# Side-chain swaps in a minibinder against RecX

The target was the regulatory protein RecX from Candidatus Amoebophilus.

Target sequence: MRSSETYLIAKQKLSDYCSYQERSKAEVLSKLQTYKNLSPAEVEQIIQELIAENFLNEKRYIAAFVHGKFSIKKWGKLKIHHVLTSKHIASQLIQQALSEIPDEVYQQTIQDLIQKKLATLKTPINAAIQKKVVNYLLQKGYEYELIRENLQAILQQEKL

Starting binder sequence: MSEKELTIEEAREKLEELRGILKEKQEKGKPIDKSELIKRYDKFLSGLFSIIEKEEDSDKYEEAARIFTEAHKIFYALLQ

Modelled complex:
């Protein structure tokens, strides 16, 4: 079982690696592959120990990613899903995490982004300005139908 | 960089192709090469966004924007 001190060293290093920030299973695996004296069975055992000891948790990684991208960077669900898919995270786990964003919070974020973008573009608001706002939110990964509905609602509110 | 500019007609055709692939996956359980699908998805979305940025006809613009959102949904279903 113990091929060497390498197992214990790797386990400690990867525990530290996970403690620094949330890590995906793929990131941990990639780091473990730099150790030459570990068998595939030992690699899997270290991963299972990290999971059991709560150093590694894929759902916690996804939740941290979603929080950082949605709450801070203001990415829409489409972009978050796309990027996490590129990281080989199962779509079911991504959808579960995104479903935890309350609909009211998501709609309010869209409205806030529209209002901020309009203010940056310096009125008056014409068709060209509206298109720039829609394209900006599409690029951030928001759904066209939600953007259009919220933009129209904001424009009606700004009429008397 | 795409060498060819995607047209709205081609985008419509590619969307229908994607719907057909999804239907076959759901009905027949055909395996999907996920790595290749992701590359096709990235290329298609980039081309669609180029249409969206350049399109001056409001009906075609709205169609391209709707295809952009729908393509995301189909690719997510294909990648499950």
């Amino acid at each position: 079982m113990r091929s060497s001190e390498t197992y214990l060293i790797a386990k400690q290093k990867l525990s530290d690696y996970c403690s620094y920030q949330e890590r995906s299973k793929a990131e941990v695996l990639s780091k473990l592959q730099t150790y030459k004296n570990l068998s595939p069975a030992e690699v899997e055992q270290i991963i299972q120990e990290l999971i059991a000891e709560n150093f590694l948790n894929e759902k916690r990684y996804i939740a941290a990613f979603v929080h950082g991208k949605f709450s801070i960077k203001k990415w829409g669900k489409l972009k978050i899903h796309h990027v996490l898919t590129s990281k080989h995270i199962a779509s079911q786990l991504i959808q579960q995490a995104l479903s935890e964003i309350p609909d009211e919070v998501y709609q309010q974020t869209i409205q806030d982004l529209i209002q901020k973008k309009l203010a940056t573009l310096k009125t008056p608001i014409n068709a060209a300005i509206q298109k720039k706002v829609v394209n900006y939110l599409l690029q951030k990964g928001y759904e066209y139908e939600l953007i259009r509905e919220n933009l129209q609602a904001i424009l009606q509110q700004e009429k008397l | 960089m795409s060498e060819k500019e995607l047209t709205i007609e081609e985008a419509r055709e590619k969307l229908e192709e994607l719907r057909g692939i999804l239907k076959e996956k759901q009905e027949k359980g055909k395996p999907i090469d996920k790595s290749e699908l992701i590359k096709r998805y990235d290329k298609f979305l980039s081309g669609l966004f180029s249409i969206i940025e350049k399109e001056e006809d409001s009906d075609k613009y709205e169609e391209a924007a709707r295809i952009f959102t729908e393509a995301h949904k189909i690719f997510y279903a294909l990648l499950q």

All structures and binding outcomes here were computed, and none was tested by experiment.

## 1. Asp42 to Tyr and Arg66 to Met

The predicted binding verdict on Asp42 to Tyr with Arg66 to Met in the binder: much worsened. Asp42, on the binder's second helix, had hydrogen-bonded to target His82. Arg66, on the third, had lain against target Tyr144, near the like charge of target Arg148. The variant could not be placed reliably on the target. Any relief of charge repulsion was apparently outweighed, though neither swap could be blamed alone.

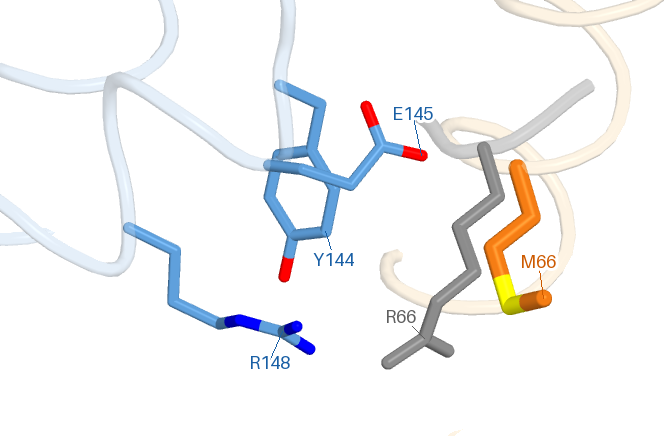
Arg66 to Met, laid onto the earlier design's pose, with the old side chain gray, the new one orange and target Tyr144, Glu145 and Arg148 blue. In every panel, a dashed line is a polar contact in that particular model; the description keeps to bonds found in a majority of the models.

## 2. Ala65 to Gly

Changing Ala65 to Gly made the binder bind worse in the prediction. The alanine's methyl group, on the third helix, had rested against target Tyr144, and without it no dependable binding arrangement emerged. Glycine offers no side chain and tends to loosen helices, and either effect could have mattered.

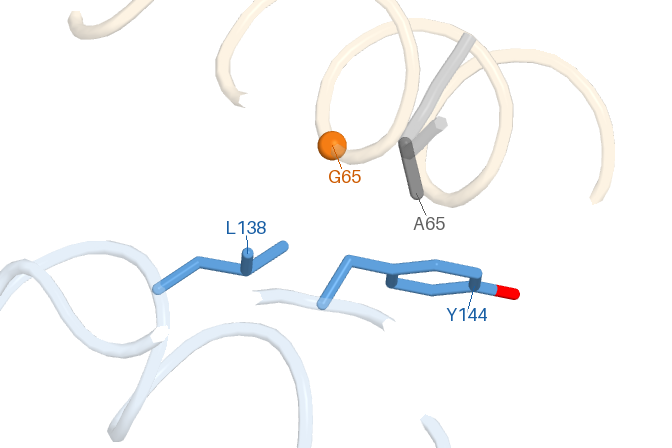
Ala65 to Gly, with target Leu138 and Tyr144.

## 3. Glu62 to Phe

The computed outcome for Glu62 to Phe, compared with the best design so far, was a large loss. Glu62, about a turn before Ala65, had also touched target Tyr144. Two aromatic rings can pair well, but this variant's position on the target was uncertain. The site may have needed a negative charge more than added nonpolar surface.

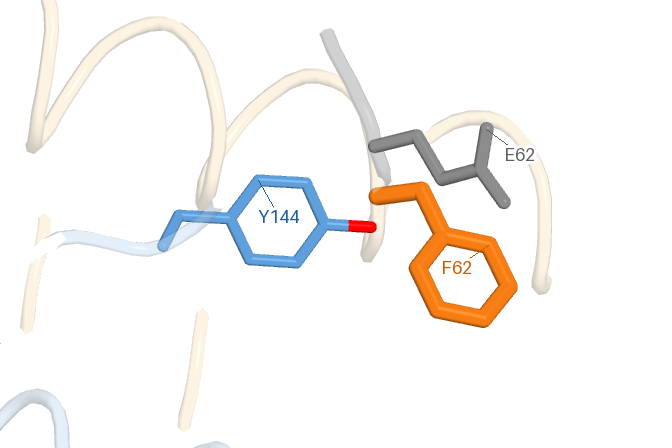
Glu62 to Phe, with target Tyr144.

## 4. His72 to Tyr

For His72 to Tyr, the modelled verdict was weaker binding. His72 had set its ring against target Leu78 from the third helix. Tyrosine kept an aromatic ring but reached farther, and the complex became poorly defined, perhaps because the site suited a more compact group.

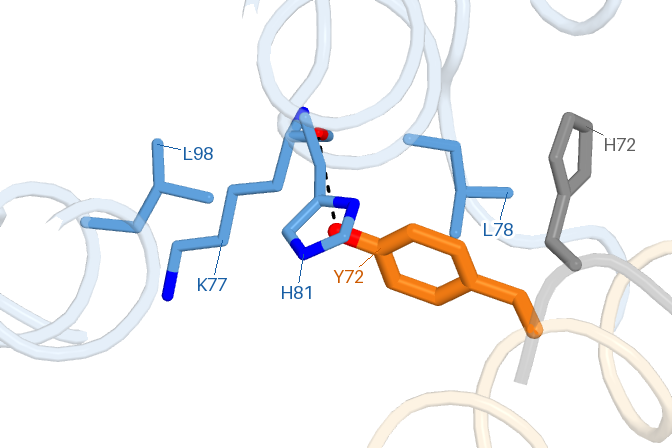
His72 to Tyr, with target Lys77, Leu78, His81 and Leu98.

## 5. Leu45 to Phe and Tyr76 to Asp

Together, Leu45 to Phe and Tyr76 to Asp lowered the binder's predicted affinity. On the second helix, Leu45 had grazed target His82, whereas Phe45 made no lasting contact. On the third, Tyr76 had lain against target Leu78 and His81 and hydrogen-bonded to the Leu78 backbone. Asp76 kept only His81, to which it formed a hydrogen bond. Binder Tyr41 also lost touch with target His82, so the cost could have arisen at either site.

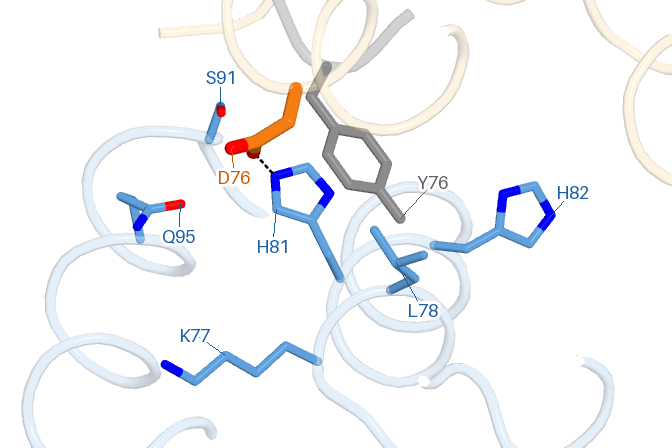
Tyr76 to Asp, with target Lys77, Leu78, His81, His82, Ser91 and Gln95.

## 6. Ile52 to Tyr

The outcome for Ile52 to Tyr, set against the best design so far, was a large predicted loss. Ile52, late in the second helix, had met target Leu138 in a pairing of two aliphatic side chains. The variant had no trustworthy placement, suggesting that a long ring with a polar tip fitted this spot poorly.

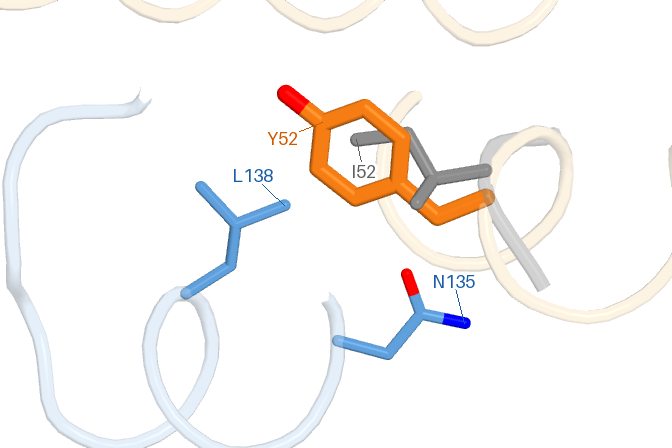
Ile52 to Tyr, laid onto the earlier design's pose, with target Asn135 and Leu138.

## 7. His72 to Lys

With His72 to Lys in the binder, the computed verdict was far poorer binding. The ring beside target Leu78 gave way to a flexible, positively charged chain, and the docking became uncertain. A leucine cannot compensate a charge, which may explain why this swap cost more than tyrosine had.

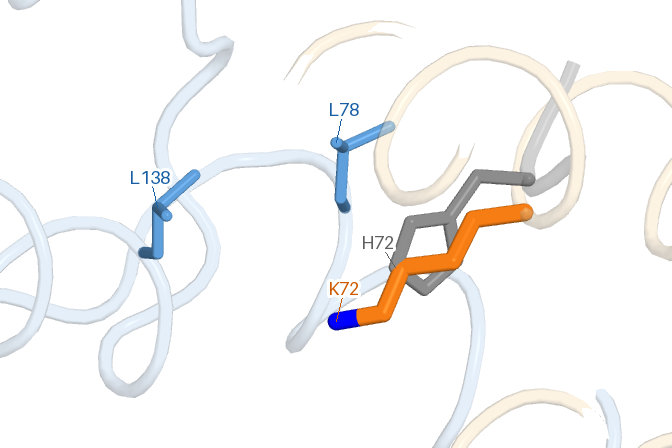
His72 to Lys, with target Leu78 and Leu138.

## 8. Glu56 to Met and Arg66 to Tyr

Swapping Glu56 to Met and Arg66 to Tyr made the binder a much weaker partner in the model. Glu56, in the loop between the second and third helices, had only brushed target Lys131, while Arg66 had leaned on target Tyr144. No reliable complex was obtained. As in step 1, removing the positive charge near target Arg148 brought no net benefit, but a second swap again obscured the cause.

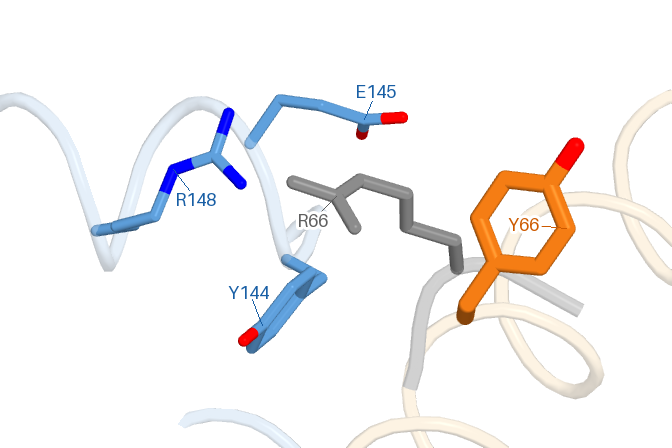
Arg66 to Tyr, with target Tyr144, Glu145 and Arg148.

## 9. Ile38 to Leu and Phe49 to Met

The predicted outcome for Ile38 to Leu with Phe49 to Met, relative to the best design so far, was a gain. Both sites lay on the second helix. Ile38 had scarcely reached target Thr85, but Leu38 settled against it. Phe49 had contacted target Gln139, and Met49 kept that contact while also reaching target Leu138. Binder Glu53 gained a hydrogen bond to Gln139 as well.

A flexible methionine may have followed this surface more closely than a rigid ring, and leucine generally suits a helix better than isoleucine. Their contributions could not be separated, and both swaps were carried forward.

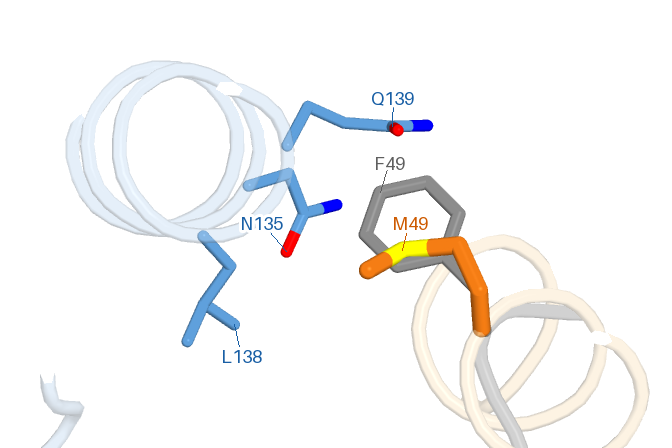
Phe49 to Met, with target Asn135, Leu138 and Gln139.

## 10. His72 to Phe

The verdict on His72 to Phe, against the new best design so far, was that predicted binding worsened. Phe72 preserved the contact with target Leu78 and added one with target His82, so the contacts did not explain the decline. Histidine's smaller, polar ring may simply have matched the site better.

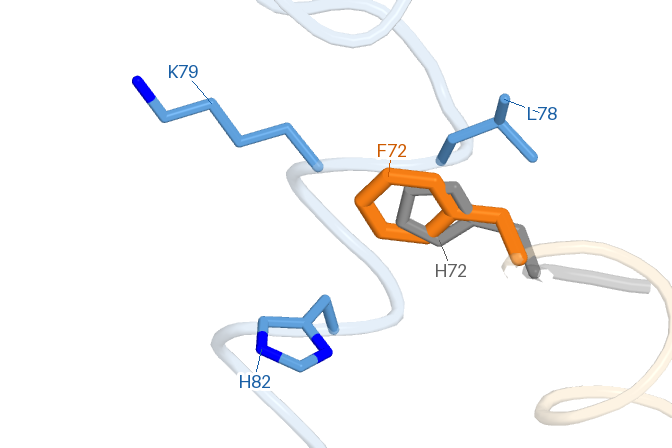
His72 to Phe, with target Leu78, Lys79 and His82.

## 11. Arg66 to Leu and His72 to Leu

Arg66 to Leu and His72 to Leu together made the binder bind far worse, by computation. In the best design so far, Arg66 lay against target Tyr144 and formed a salt bridge with target Glu145. Leu66 touched both but could not pair with the charge. Leu72 stayed beside target Leu78. The lost salt bridge was a plausible cause, although replacing the histidine had already proved costly by itself.

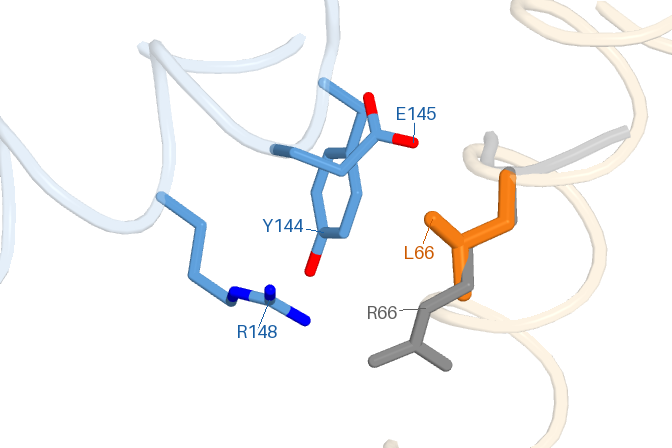
Arg66 to Leu, with target Tyr144, Glu145 and Arg148.

## 12. Thr69 to Ile and Leu79 to Ile

The modelled result of Thr69 to Ile with Leu79 to Ile was a heavy loss against the best design so far. Thr69, midway along the third helix, had contacted target Glu143 and hydrogen-bonded to the backbone of target Tyr144. Leu79, at the helix's end, had only skimmed target Thr85 and Ser91. The variant found no convincing placement. Isoleucine branches like threonine but lacks its hydroxyl, making position 69 the likelier, though unproven, source of the loss.

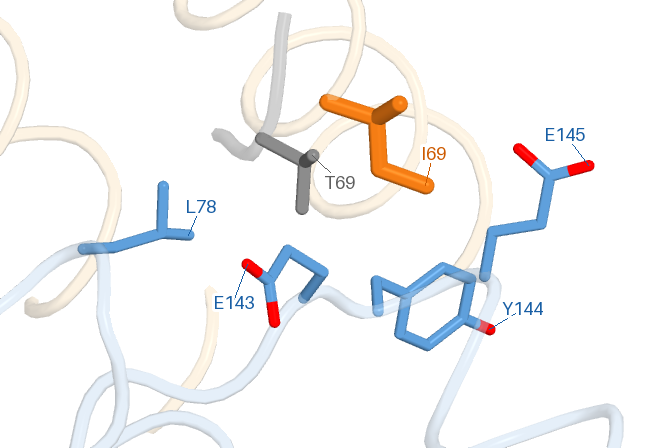
Thr69 to Ile, with target Leu78, Glu143, Tyr144 and Glu145.

## 13. Ala65 to Asn and Tyr76 to Val

The predicted verdict for Ala65 to Asn with Tyr76 to Val: binding fell sharply. Ala65 had sat against target Tyr144, and Tyr76 against target Leu78 and His81. The new contacts could not be read because the docking was unreliable. Asparagine might have crowded a space suited to a methyl group, and neither it nor valine favors a helix, but the two effects were not separable.

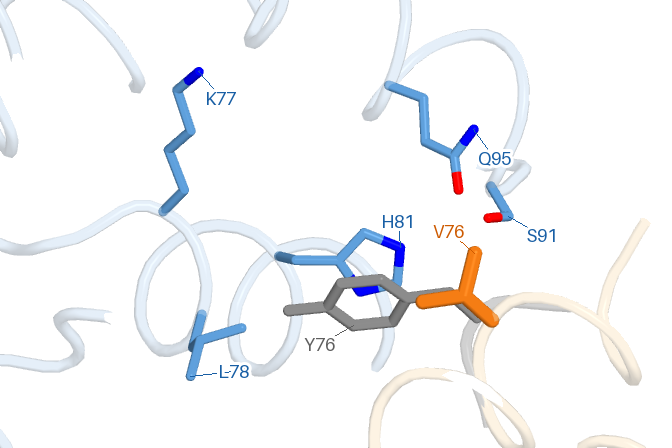
Tyr76 to Val, with target Lys77, Leu78, His81, Ser91 and Gln95.

## 14. Glu62 to Asn

Glu62 to Asn left the binder with much weaker expected binding. In the best design so far, Glu62 formed a salt bridge with target Arg148. The shorter, neutral asparagine hydrogen-bonded to target Tyr144 instead. With an aromatic and a polar replacement both faring badly, the negative charge seemed to be what this position supplied.

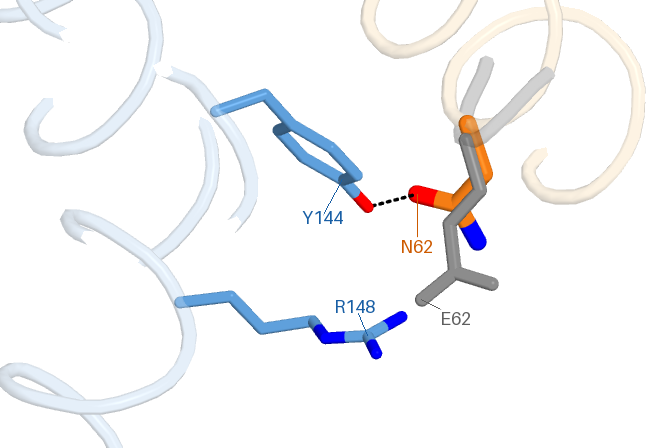
Glu62 to Asn, with target Tyr144 and Arg148.

## 15. Lys54 to Ala and Leu79 to Lys

For Lys54 to Ala with Leu79 to Lys, the computed outcome against the best design so far was a loss. Lys54, ending the second helix, had made glancing contact with target Lys131, which Ala54 did not sustain. Lys79 lay more firmly on target Thr85 than the leucine had. Binder Leu38 shifted from Thr85 to target Ser86, and binder Phe75 met target His82. These rearrangements gave no clear reason for the decline.

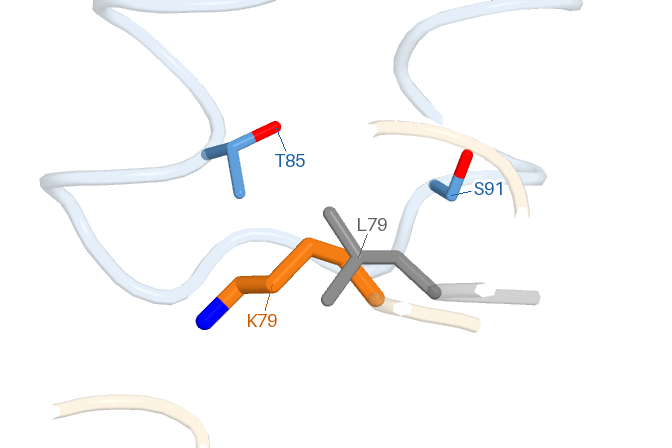
Leu79 to Lys, with target Thr85 and Ser91.

## 16. Phe68 to Tyr and His72 to Leu

On Phe68 to Tyr with His72 to Leu, the modelled binding verdict was much worse. Tyr68, on the third helix, touched target Leu138 as lightly as Phe68 had, and Leu72 remained against target Leu78. Binder Met49, however, lost its contact with Leu138. The added hydroxyl may have disturbed that nonpolar cluster, or the missing histidine may have been responsible.

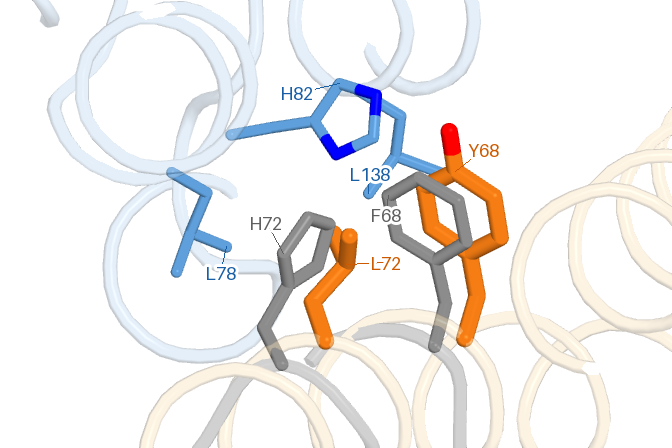
His72 to Leu and Phe68 to Tyr, with target Leu78, His82 and Leu138.

## 17. Glu55 to Pro

Changing Glu55 to Pro made the binder bind far less well in the prediction. This loop residue had hydrogen-bonded through its backbone to target Lys131, and the variant's placement was doubtful. Proline restricts backbone geometry and lacks an amide hydrogen, so it may have reshaped the loop that presented this bond.

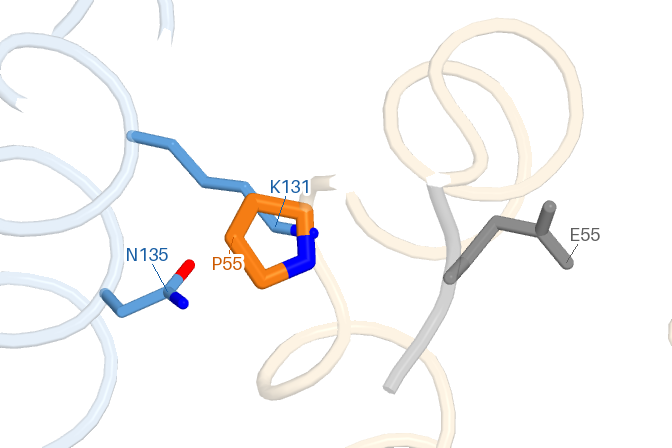
Glu55 to Pro, laid onto the earlier design's pose, with target Lys131 and Asn135.

## 18. Tyr76 to Ala

The predicted outcome for Tyr76 to Ala, compared with the best design so far, was a large gain, and the swap was carried forward. Alanine gave up the tyrosine's contact and hydrogen bond with target Leu78, retaining only target His81. Elsewhere, binder Leu38 gained contact with target Ser86, and binder Gln80 with target Ser91.

Removing the bulky ring may have let this end of the binder seat better. Aspartate and valine were also smaller than tyrosine, but both favor helices less than alanine and each had come with another swap, so their losses did not rule this out.

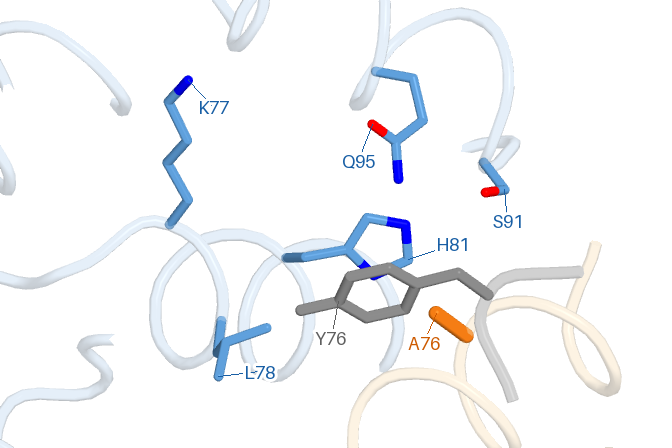
Tyr76 to Ala, with target Lys77, Leu78, His81, Ser91 and Gln95.

## 19. Phe68 to Lys and His72 to Tyr

The computed verdict for Phe68 to Lys with His72 to Tyr: binding worsened greatly. In the best design so far, Phe68 now rested against target Leu138. Lys68 traded that nonpolar contact for a hydrogen bond to the Leu138 backbone, while Tyr72 touched target His82 as well as Leu78. Bringing a charge into a nonpolar patch probably hurt, but tyrosine at 72 had also been unfavorable alone in step 4.

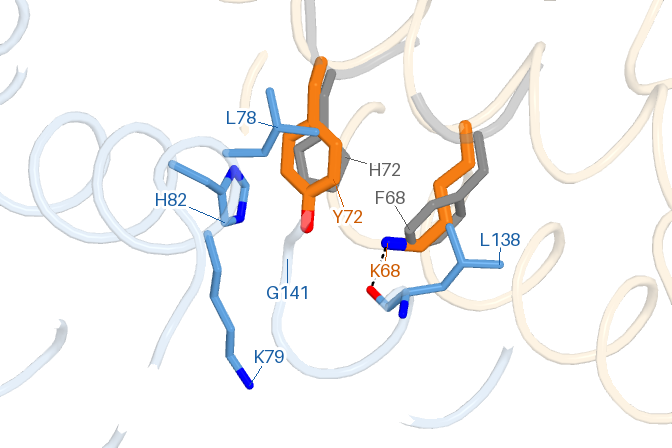
His72 to Tyr and Phe68 to Lys, with target Leu78, Lys79, His82, Leu138 and Gly141.

## The resulting design and what RecX favored

The best design overall came from step 18 and carried Ile38 to Leu, Phe49 to Met and Tyr76 to Ala. Its interface was modelled with confidence, and it was predicted to bind far better than the starting design.

Final binder sequence: MSEKELTIEEAREKLEELRGILKEKQEKGKPIDKSELLKRYDKFLSGLMSIIEKEEDSDKYEEAARIFTEAHKIFAALLQ

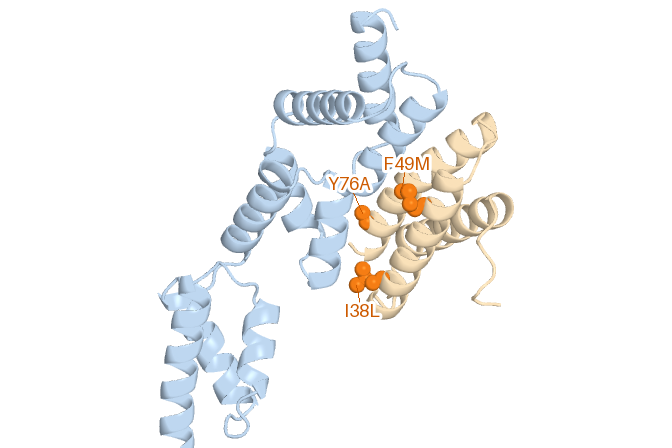
The whole final complex, with the target pale blue, the binder pale orange and the side chains that differ from the start as orange spheres.

Around target Leu138, the predictions favored nonpolar binder side chains: Met49, Ile52 and Phe68. Nearby, binder Glu53, the Glu55 backbone and Tyr61 supplied hydrogen bonds to target Gln139, Lys131 and Asn135, respectively. Around target Tyr144, they favored a small Ala65 and an acidic Glu62 paired with target Arg148. Thr69, bonded to the target backbone, and Arg66 also stayed, although neither was ever swapped alone.

At the other end of the interface, the predictions favored histidine at binder position 72 against target Leu78, over every replacement tried, and alanine at 76 against target His81. Binder Tyr41 and Asp42 held target His82, while Leu38, Leu79 and Gln80 met target Ser86, Thr85 and Ser91.

The choices to avoid, on these predictions, were tyrosine at 52 or 76, proline at 55, a neutral residue at 62, glycine at 65, and a larger ring or lysine at 72. Added contacts did not guarantee better predicted binding, and the largest gain came from making a side chain smaller.